User: A tryptophan on a loop of the maize receptor-like kinase HSL2 sits amid the residues this nanobody contacts. What would make the nanobody a better binder?

The target is: MTPFVVDLGFGEESILQGLTEANIVGRGGSGRVYRVTFTNRLNGAAGAVAVKQIRTAGKLDGKLEREFESEAGILSNVWHINIVRLLCCLSNTEAKLLVYDYMDNGSLDKWLHGDALAAGGHPIVARARSARRAPLDWPTRLKVVVDAAQGLCYMHHICVPPIVHRDVKTSNILLDSVFRAKVADFGLARMLAQAGAP

The starting nanobody is: QVQLQESGGGLVQAGGSLRLSCAASGNLFSYYGAGWYRQAPGKEREFVAGIRRDKGNYADSVKGRFTISRDNAKNTVYLQMNSLKPEDTAVYYCAAQRITTPDDYWGQGTQVTVSS

Folding the sequences together gives this model.
């Protein structure tokens, strides 16, 4: 429980109902990521969250459990405009869920590779597709890099103890609806005990 | 519409104290996180302090002198600034994020001037 957060505007039932195959937007070694939509009770607007389901069954449960607790512990106590928000955690005996803002423009790597079709595609179709989803222009690319650096600087230099992400890559830089960048995916992050000493 | 209103700025002698307040307006009383940024003339806006789940984080330049806190009943965030120095002179901005959206909300700023 946080002193700022009294009501998320959505409930556990809305999240659990959204954990369907149709809503899967990502898969990885630690589990699945879902895009879950809802009507927010606080403002009546359509909303979306990213739900990361971490599996805890079997002999690997200890490692994945520690990654879940590490990510939740790290993100529950920080706030920065360039760090993805962890909204809540839910857990049961079979899986643990991490619930984040859904980033409308996805990951940075999607935009750096552009919309290029397979090399054998028709040039006009490929160019039209590139024009509709144009690569980020230089000012936006610079802003995104500065945003990501600000988030990492906050983690490394402001947080006590300092936090090292350990998995910085373009797929872990997410973009919101106005192309502000936020650093994501703290499952491998580490807090440095030495930096906590004055 | 969410609006943030800062208050409590002013002129103070070096070594003095001020308490800044940031009150939210409208129907939204819950924020995910909130904090303070400042901008001195000719400089970039910089992070000062932020609060999340009763935990404060501080820039090195203010650590030990500034304390961030909140009053949930009043939907207000405070920045207690002690042992003020001339280099703390800046416009201080409140910033916050609503739970329901990743959008950032900013106040209009309040001037803090620390004279030597």
């Amino acid at each position: 429980m946080t002193p700022f957060v009294v009501d998320l505007g959505f409930g556990e039932e809305s999240i659990l109902q959204g954990l369907t195959e149709a809503n899967i937007v990502g898969r990885g070694g630690s589990g699945r990521v879902y895009r879950v939509t809802f009507t927010n009770r606080l403002n009546g607007a359509a909303g979306a969250v990213a739900v990361k389901q971490i599996r805890t069954a079997g002999k690997l449960d200890g490692k994945l459990e520690r990654e879940f607790e590490s990510e939740a512990g790290i993100l529950s106590n920080v706030w920065h405009i360039n760090i993805v928000r962890l909204l809540c955690c839910l857990s049961n005996t079979e899986a643990k869920l991490l619930v984040y803002d859904y980033m409308d423009n996805g990951s940075l790597d999607k935009w750096l590779h552009g919309d290029a079709l397979a090399a054998g595609g028709h040039p006009i179709v490929a160019r039209a597709r590139s024009a509709r989803r144009a690569p980020l222009d230089w000012p936006t690319r610079l802003k995104v890099v500065v945003d990501a650096a600000q988030g990492l600087c906050y983690m490394h230099h402001i947080c006590v103890p300092p936090i090292v992400h350990r998995d910085v890559k373009t797929s872990n830089i997410l973009l919101d609806s106005v192309f502000r960048a936020k650093v994501a995916d703290f499952g491998l992050a580490r807090m440095l005990a030495q930096a906590g000493a004055p | 519409q969410v609006q943030l209103q800062e208050s409590g700025g002013g002129l103070v002698q070096a070594g003095g104290s001020l308490r800044l307040s940031c009150a939210a307006s409208g129907n939204l009383f819950s924020y995910y996180g909130a904090g303070w940024y400042r901008q001195a003339p000719g400089k970039e806006r910089e992070f000062v302090a932020g609060i999340r789940r009763d935990k404060g984080n501080y820039a090195d330049s203010v650590k030990g002198r500034f304390t961030i806190s909140r009053d949930n009943a009043k939907n207000t965030v405070y920045l207690q600034m002690n042992s003020l120095k001339p280099e703390d002179t800046a416009v201080y901005y409140c910033a916050a994020q609503r739970i329901t959206t990743p959008d950032d909300y900013w106040g209009q700023g309040t001037q803090v001037t620390v004279s030597s």

Reply: That tryptophan is target W79, with both chains numbered sequentially rather than by an antibody scheme. Binder Y32, Y37, F47, R52 and Q97 surround it. Each variant makes swaps in the incumbent, the best design so far. All structures and binding effects are computed estimates, untested by experiment.

User: In CDR3, I99 rests against target V5 and L8, while D104 touches target I81 and forms a salt bridge with R180. Do I99L and D104P together disrupt association?

Reply: Yes, predicted association is severely disrupted, and no reliable pose emerges. Proline removes a charge and constrains the backbone, but this pair cannot separate the two swaps.

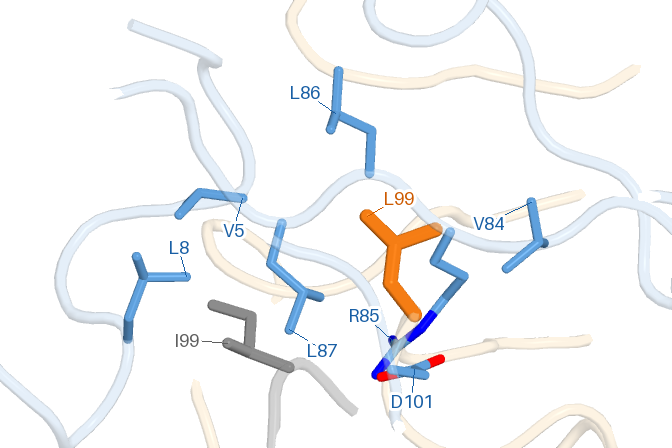
I99L near target V5, L8 and R85, with the old side chain gray, the new orange and the target blue. Here and below, any dashes link polar atoms that lie close in one sampled model; the text goes by what most predictions agree on, which may be fewer bonds.

User: Is D104N alone, at that salt bridge, an upgrade?

Reply: No, it's a large predicted downgrade, with no dependable pose. Asparagine keeps aspartate's size but is neutral, so the charge facing target R180 probably matters.

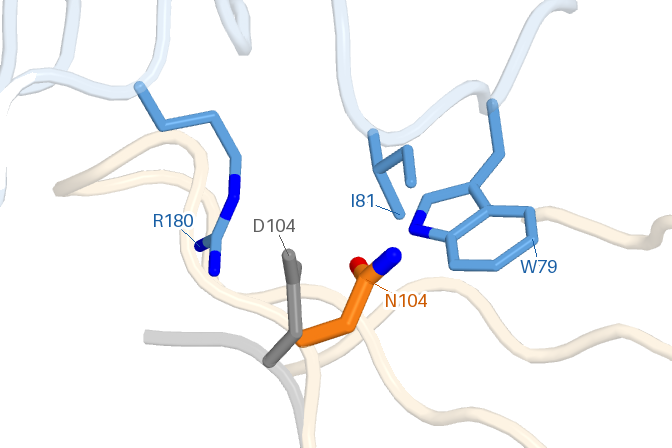
D104N near target W79, I81 and R180.

User: A34 in CDR1 grazes target W79. Will A34M let the binder engage more strongly?

Reply: No, less strongly in the prediction, and the pose is uncertain. Methionine may be too long for this spot.

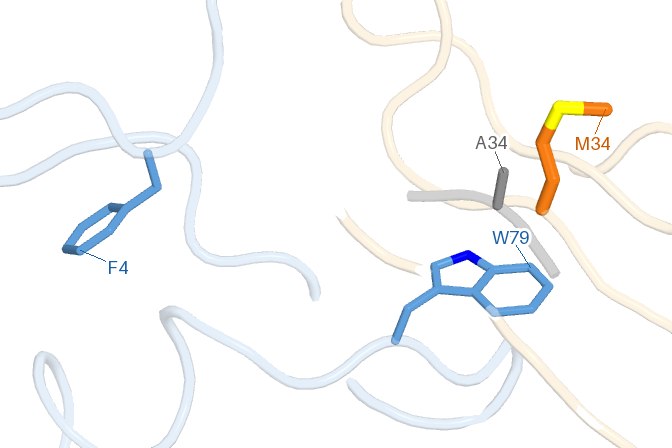
A34M near target F4 and W79.

User: A96 in CDR3 also brushes target W79. Does A96P leave binding unchanged?

Reply: No, predicted binding falls sharply, without a settled pose. Proline lacks a backbone NH and may distort the base of CDR3.

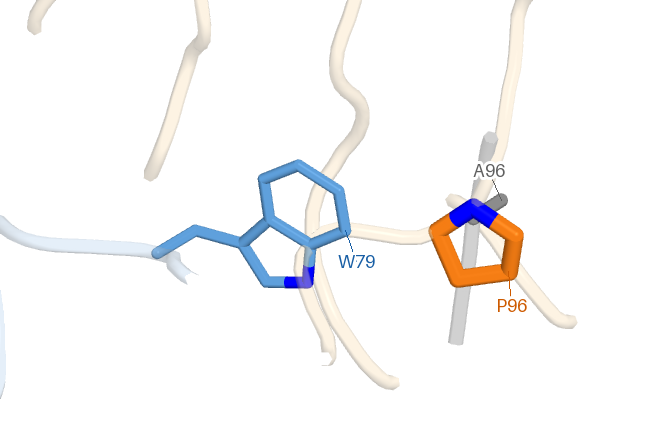
A96P near target W79.

User: Besides touching target V5 and L8, I99 hydrogen-bonds through its backbone to target R85. Does I99L alone disrupt association?

Reply: No, modeled association is essentially unaffected, so the incumbent stays. Leucine loses target V5 but keeps L8 and the R85 bond, which apparently suffices. That points to D104P as the likely problem in the earlier pair.

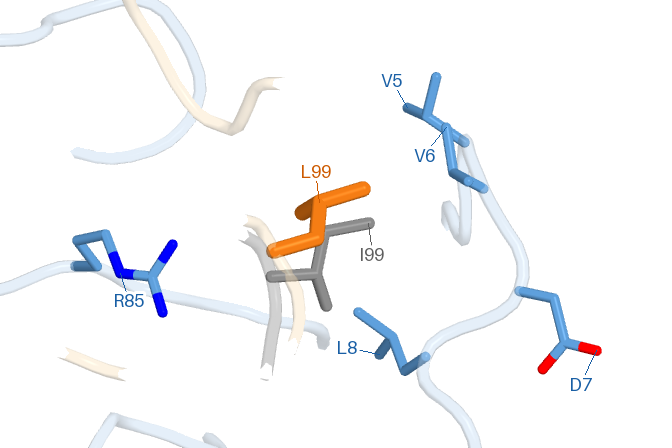
I99L near target V5, L8 and R85.

User: S30 in CDR1 has no steady contact, and D104 pairs with target R180. Is S30Y with D104E an upgrade?

Reply: No, it's a predicted downgrade with an unresolved pose. Glutamate keeps the charge but may reach too far, though the tyrosine could also be responsible.

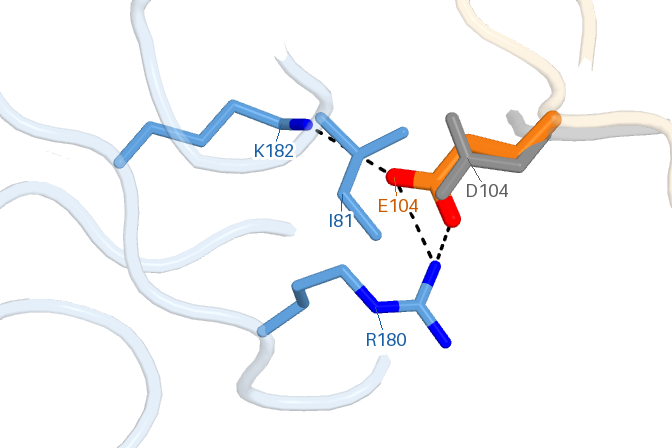
D104E near target I81, R180 and K182.

User: T100 in CDR3 lies against target N40 and L42. Will T100L, with D104S at the salt bridge, strengthen engagement?

Reply: No, predicted engagement is far weaker, with no trustworthy pose. Losing the charge could explain that, so leucine's own effect remains unknown.

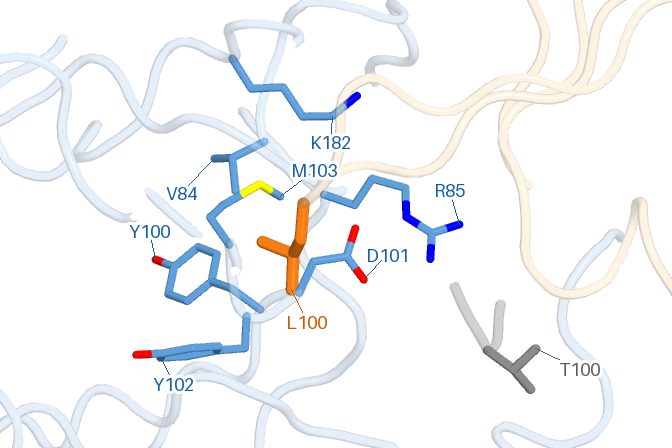
T100L near target R85, D101 and M103.

User: G50 in CDR2 just reaches target W79. Does G50P leave binding unchanged?

Reply: No, computed binding drops steeply, and no clear pose appears. A rigid proline may deform the strand beside the tryptophan.

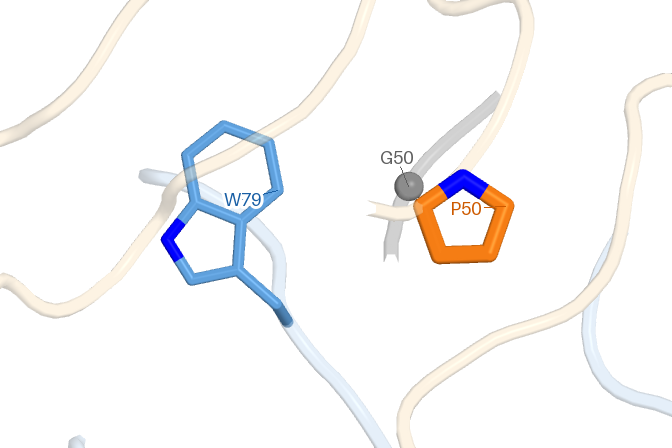
G50P near target W79.

User: Y32 in CDR1 contacts target W79, R85, L86 and L87, and hydrogen-bonds to the L86 backbone. Does Y32W disrupt association?

Reply: No, association is predicted to improve, making this the incumbent. W32 keeps target R85, L86 and L87 and adds V5, giving up W79 and the hydrogen bond. Binder Y37 gains a hydrogen bond to target H80, while binder Q97 stops packing against W79. The broader ring probably covers this largely nonpolar patch better.

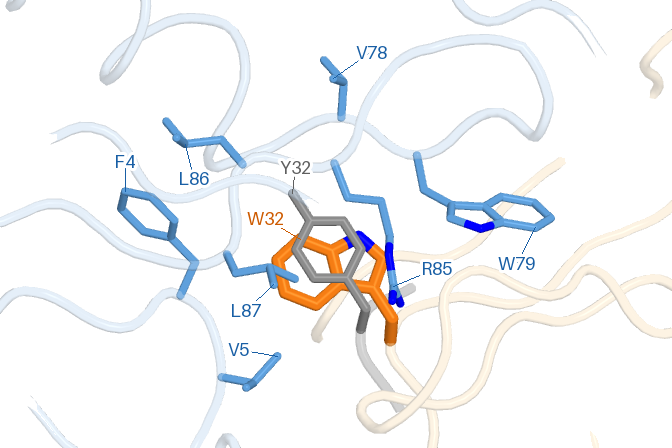
Y32W near target V5, W79, R85, L86 and L87.

User: G35 skims target W79. R52 in CDR2 lies against target V78 and W79 and hydrogen-bonds to the F4 backbone. Is G35I with R52Y an upgrade?

Reply: No, it's a major predicted downgrade, lacking a reliable pose. Crowding by isoleucine or loss of arginine's hydrogen bonding could each contribute.

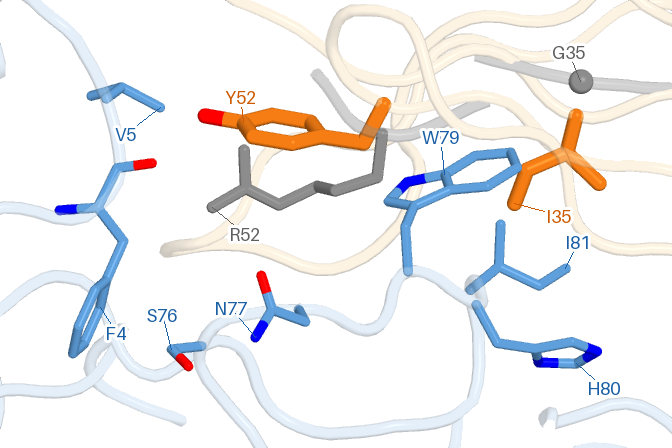
R52Y and G35I near target F4, S76 and W79.

User: F29 in CDR1 makes no lasting contact, and A59 in CDR2 touches target I158. Will F29D with A59M give stronger engagement?

Reply: Yes, stronger in the prediction, and both swaps carry forward. D29 remains off the interface, and M59 still meets target I158. Methionine may cover that hydrophobic residue better, but neither swap can be credited alone.

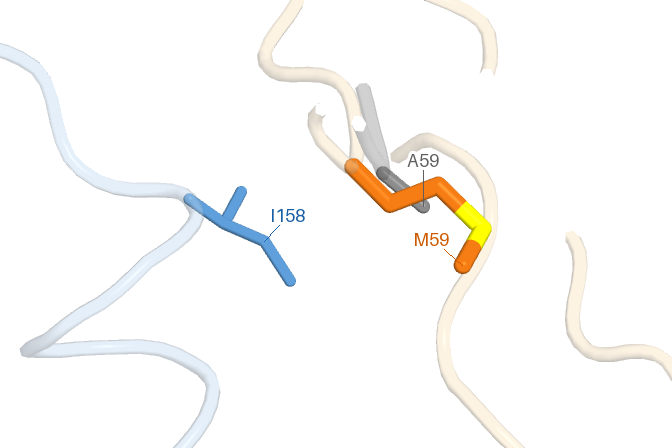
A59M near target I158.

User: R53 in CDR2 now leans on target F4. Does R53I leave binding unchanged?

Reply: Yes, predicted binding is about the same, and the incumbent keeps R53. Isoleucine only grazes target F4, and binder N57 loses its hydrogen bond to target Y154, suggesting neither contact is crucial.

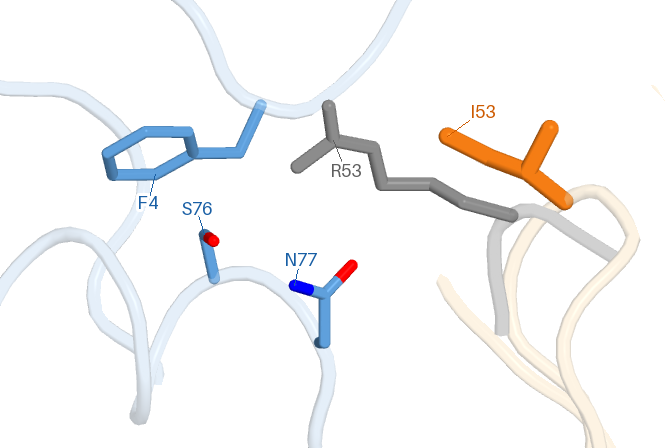
R53I near target F4, S76 and N77.

User: Y58 in CDR2 makes glancing contact with target I158. Does Y58R disrupt association?

Reply: No, modeled association is promoted, giving a new incumbent. R58 has no steady contact itself. Binder R52 trades its hydrogen bond to the target F4 backbone for bonds to the L75 and V78 backbones, and binder T100 gains one to target N43. Binder W32 loses target V5 and L86. The benefit seems indirect, perhaps from a shifted pose.

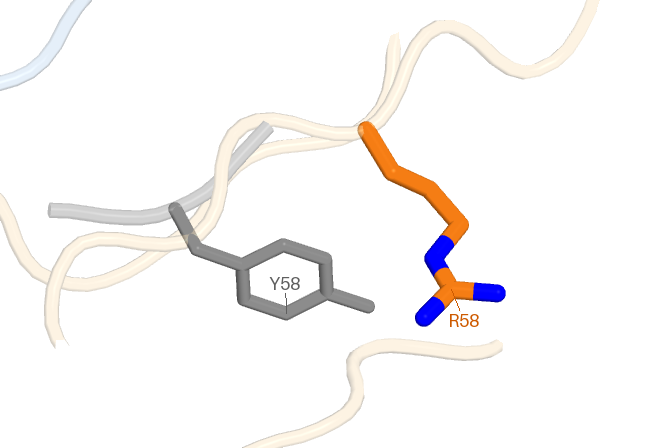
Y58R, with the old binder laid onto the new pose.

User: R52 now hydrogen-bonds to the backbone of target L75, S76 and V78, and rests on S76 and W79. Is R52Y alone an upgrade?

Reply: No, it's a large predicted downgrade. Tyrosine touches target S76, N77 and W79 but makes none of those bonds. Binder R53 gains a bond to the target F4 backbone and binder M59 contacts I158, without compensating. Arginine's multiple donors probably suit the exposed carbonyls at this helix end better than one hydroxyl can.

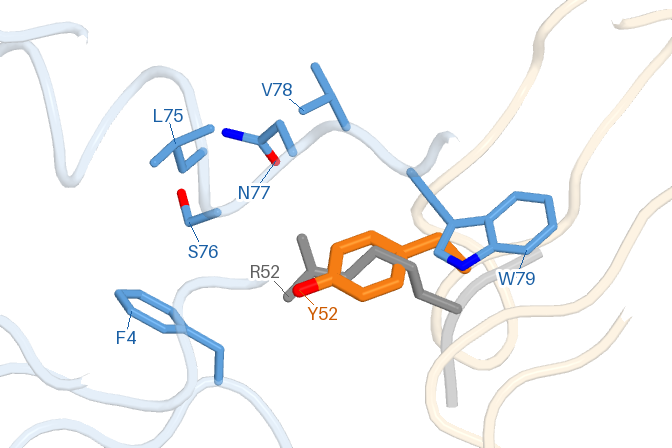
R52Y near target L75, S76, N77, V78 and W79.

User: G33 in CDR1 lightly touches target W79. Will G33H let the binder engage more strongly?

Reply: No, far less strongly by prediction, and the pose is indeterminate. A ring may not fit where glycine leaves room for the tryptophan.

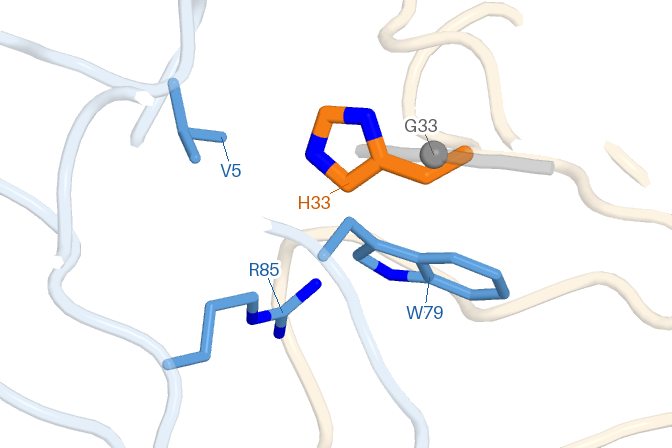
G33H near target V5, W79 and R85.

User: D104 now touches target I81 and bridges to R180 and K182, close to the like-charged D176. Does D104L, with G33A beside target W79, leave binding unchanged?

Reply: No, predicted binding plunges, with no convincing pose. Leucine cannot form salt bridges, and alanine may crowd the tryptophan, but their shares are unknown.

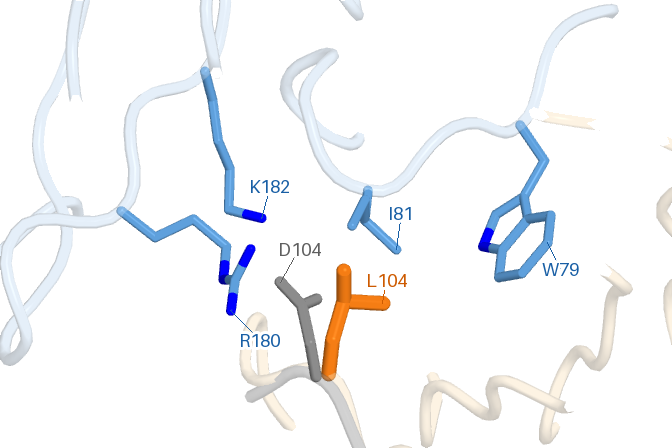
D104L near target I81, R180 and K182.

User: Do G33H and R52H, at the glycine by target W79 and the arginine bonding to the target backbone, disrupt association?

Reply: Yes, predicted association is badly disrupted, leaving the pose in doubt. G33H alone is already very damaging, so this says little about the shorter histidine at 52.

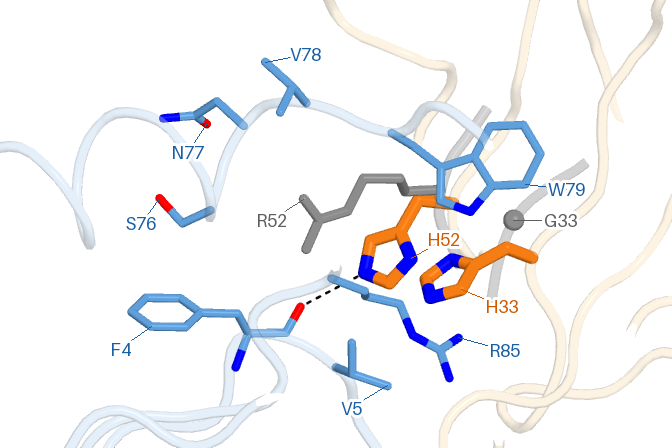
R52H and G33H near target S76, V78 and W79.

User: Is G33S, at that light contact with target W79, an upgrade?

Reply: No, it's a predicted downgrade, though milder than G33H. Serine touches and hydrogen-bonds to target W79, and binder W32 gains target V6. These added contacts don't explain the loss; perhaps the loop needs glycine's small size or backbone freedom.

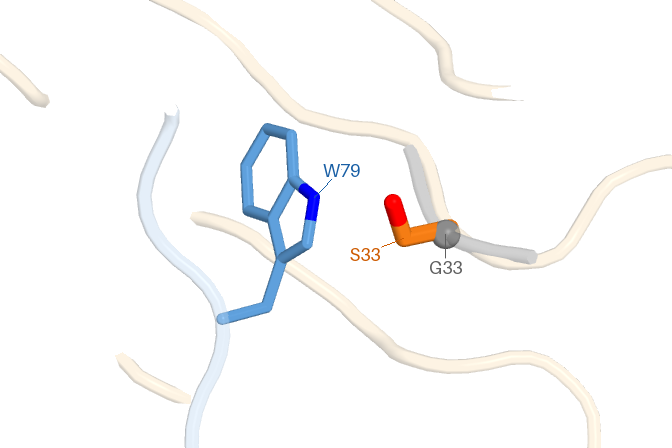
G33S near target W79.

User: Which design is best overall?

Reply: The one carrying F29D, Y32W, Y58R and A59M. It has a confidently modeled interface and is predicted to bind far better than the start.

Its sequence is: QVQLQESGGGLVQAGGSLRLSCAASGNLDSYWGAGWYRQAPGKEREFVAGIRRDKGNRMDSVKGRFTISRDNAKNTVYLQMNSLKPEDTAVYYCAAQRITTPDDYWGQGTQVTVSS

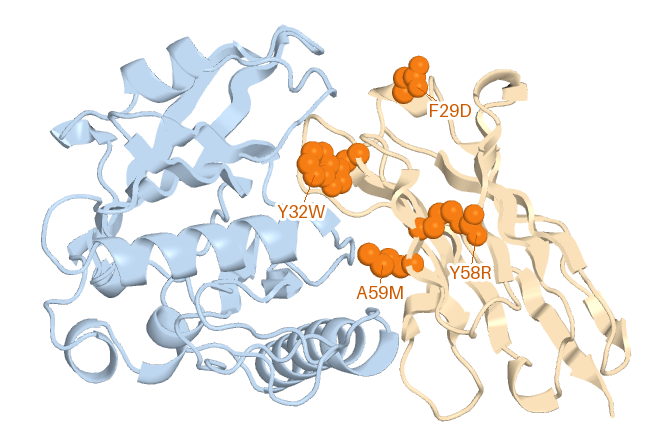
The whole final complex, with the target pale blue, the binder pale orange and changed side chains as orange spheres.

User: What does this target want from a binder?

Reply: The predictions favor surrounding target W79 with binder Y37, F47, R52 and Q97. Arginine at 52 supplies donors for the backbone of target L75, S76 and V78, and aspartate at 104 pairs with target R180 and K182. Tryptophan at 32 covers target F4, R85 and L87, while the CDR3 backbone at 98, 99 and 101 holds target R85. Position 99 accepts isoleucine or leucine, and 53 arginine or isoleucine. Arginine at 58 is favored, apparently indirectly, as are D29 and M59 as a pair.

The predictions disfavor removing the charge at 104, putting tyrosine at 52, placing proline at 50 or 96, and enlarging G33 or A34. Next to target W79, leaving room appears more useful than adding contacts.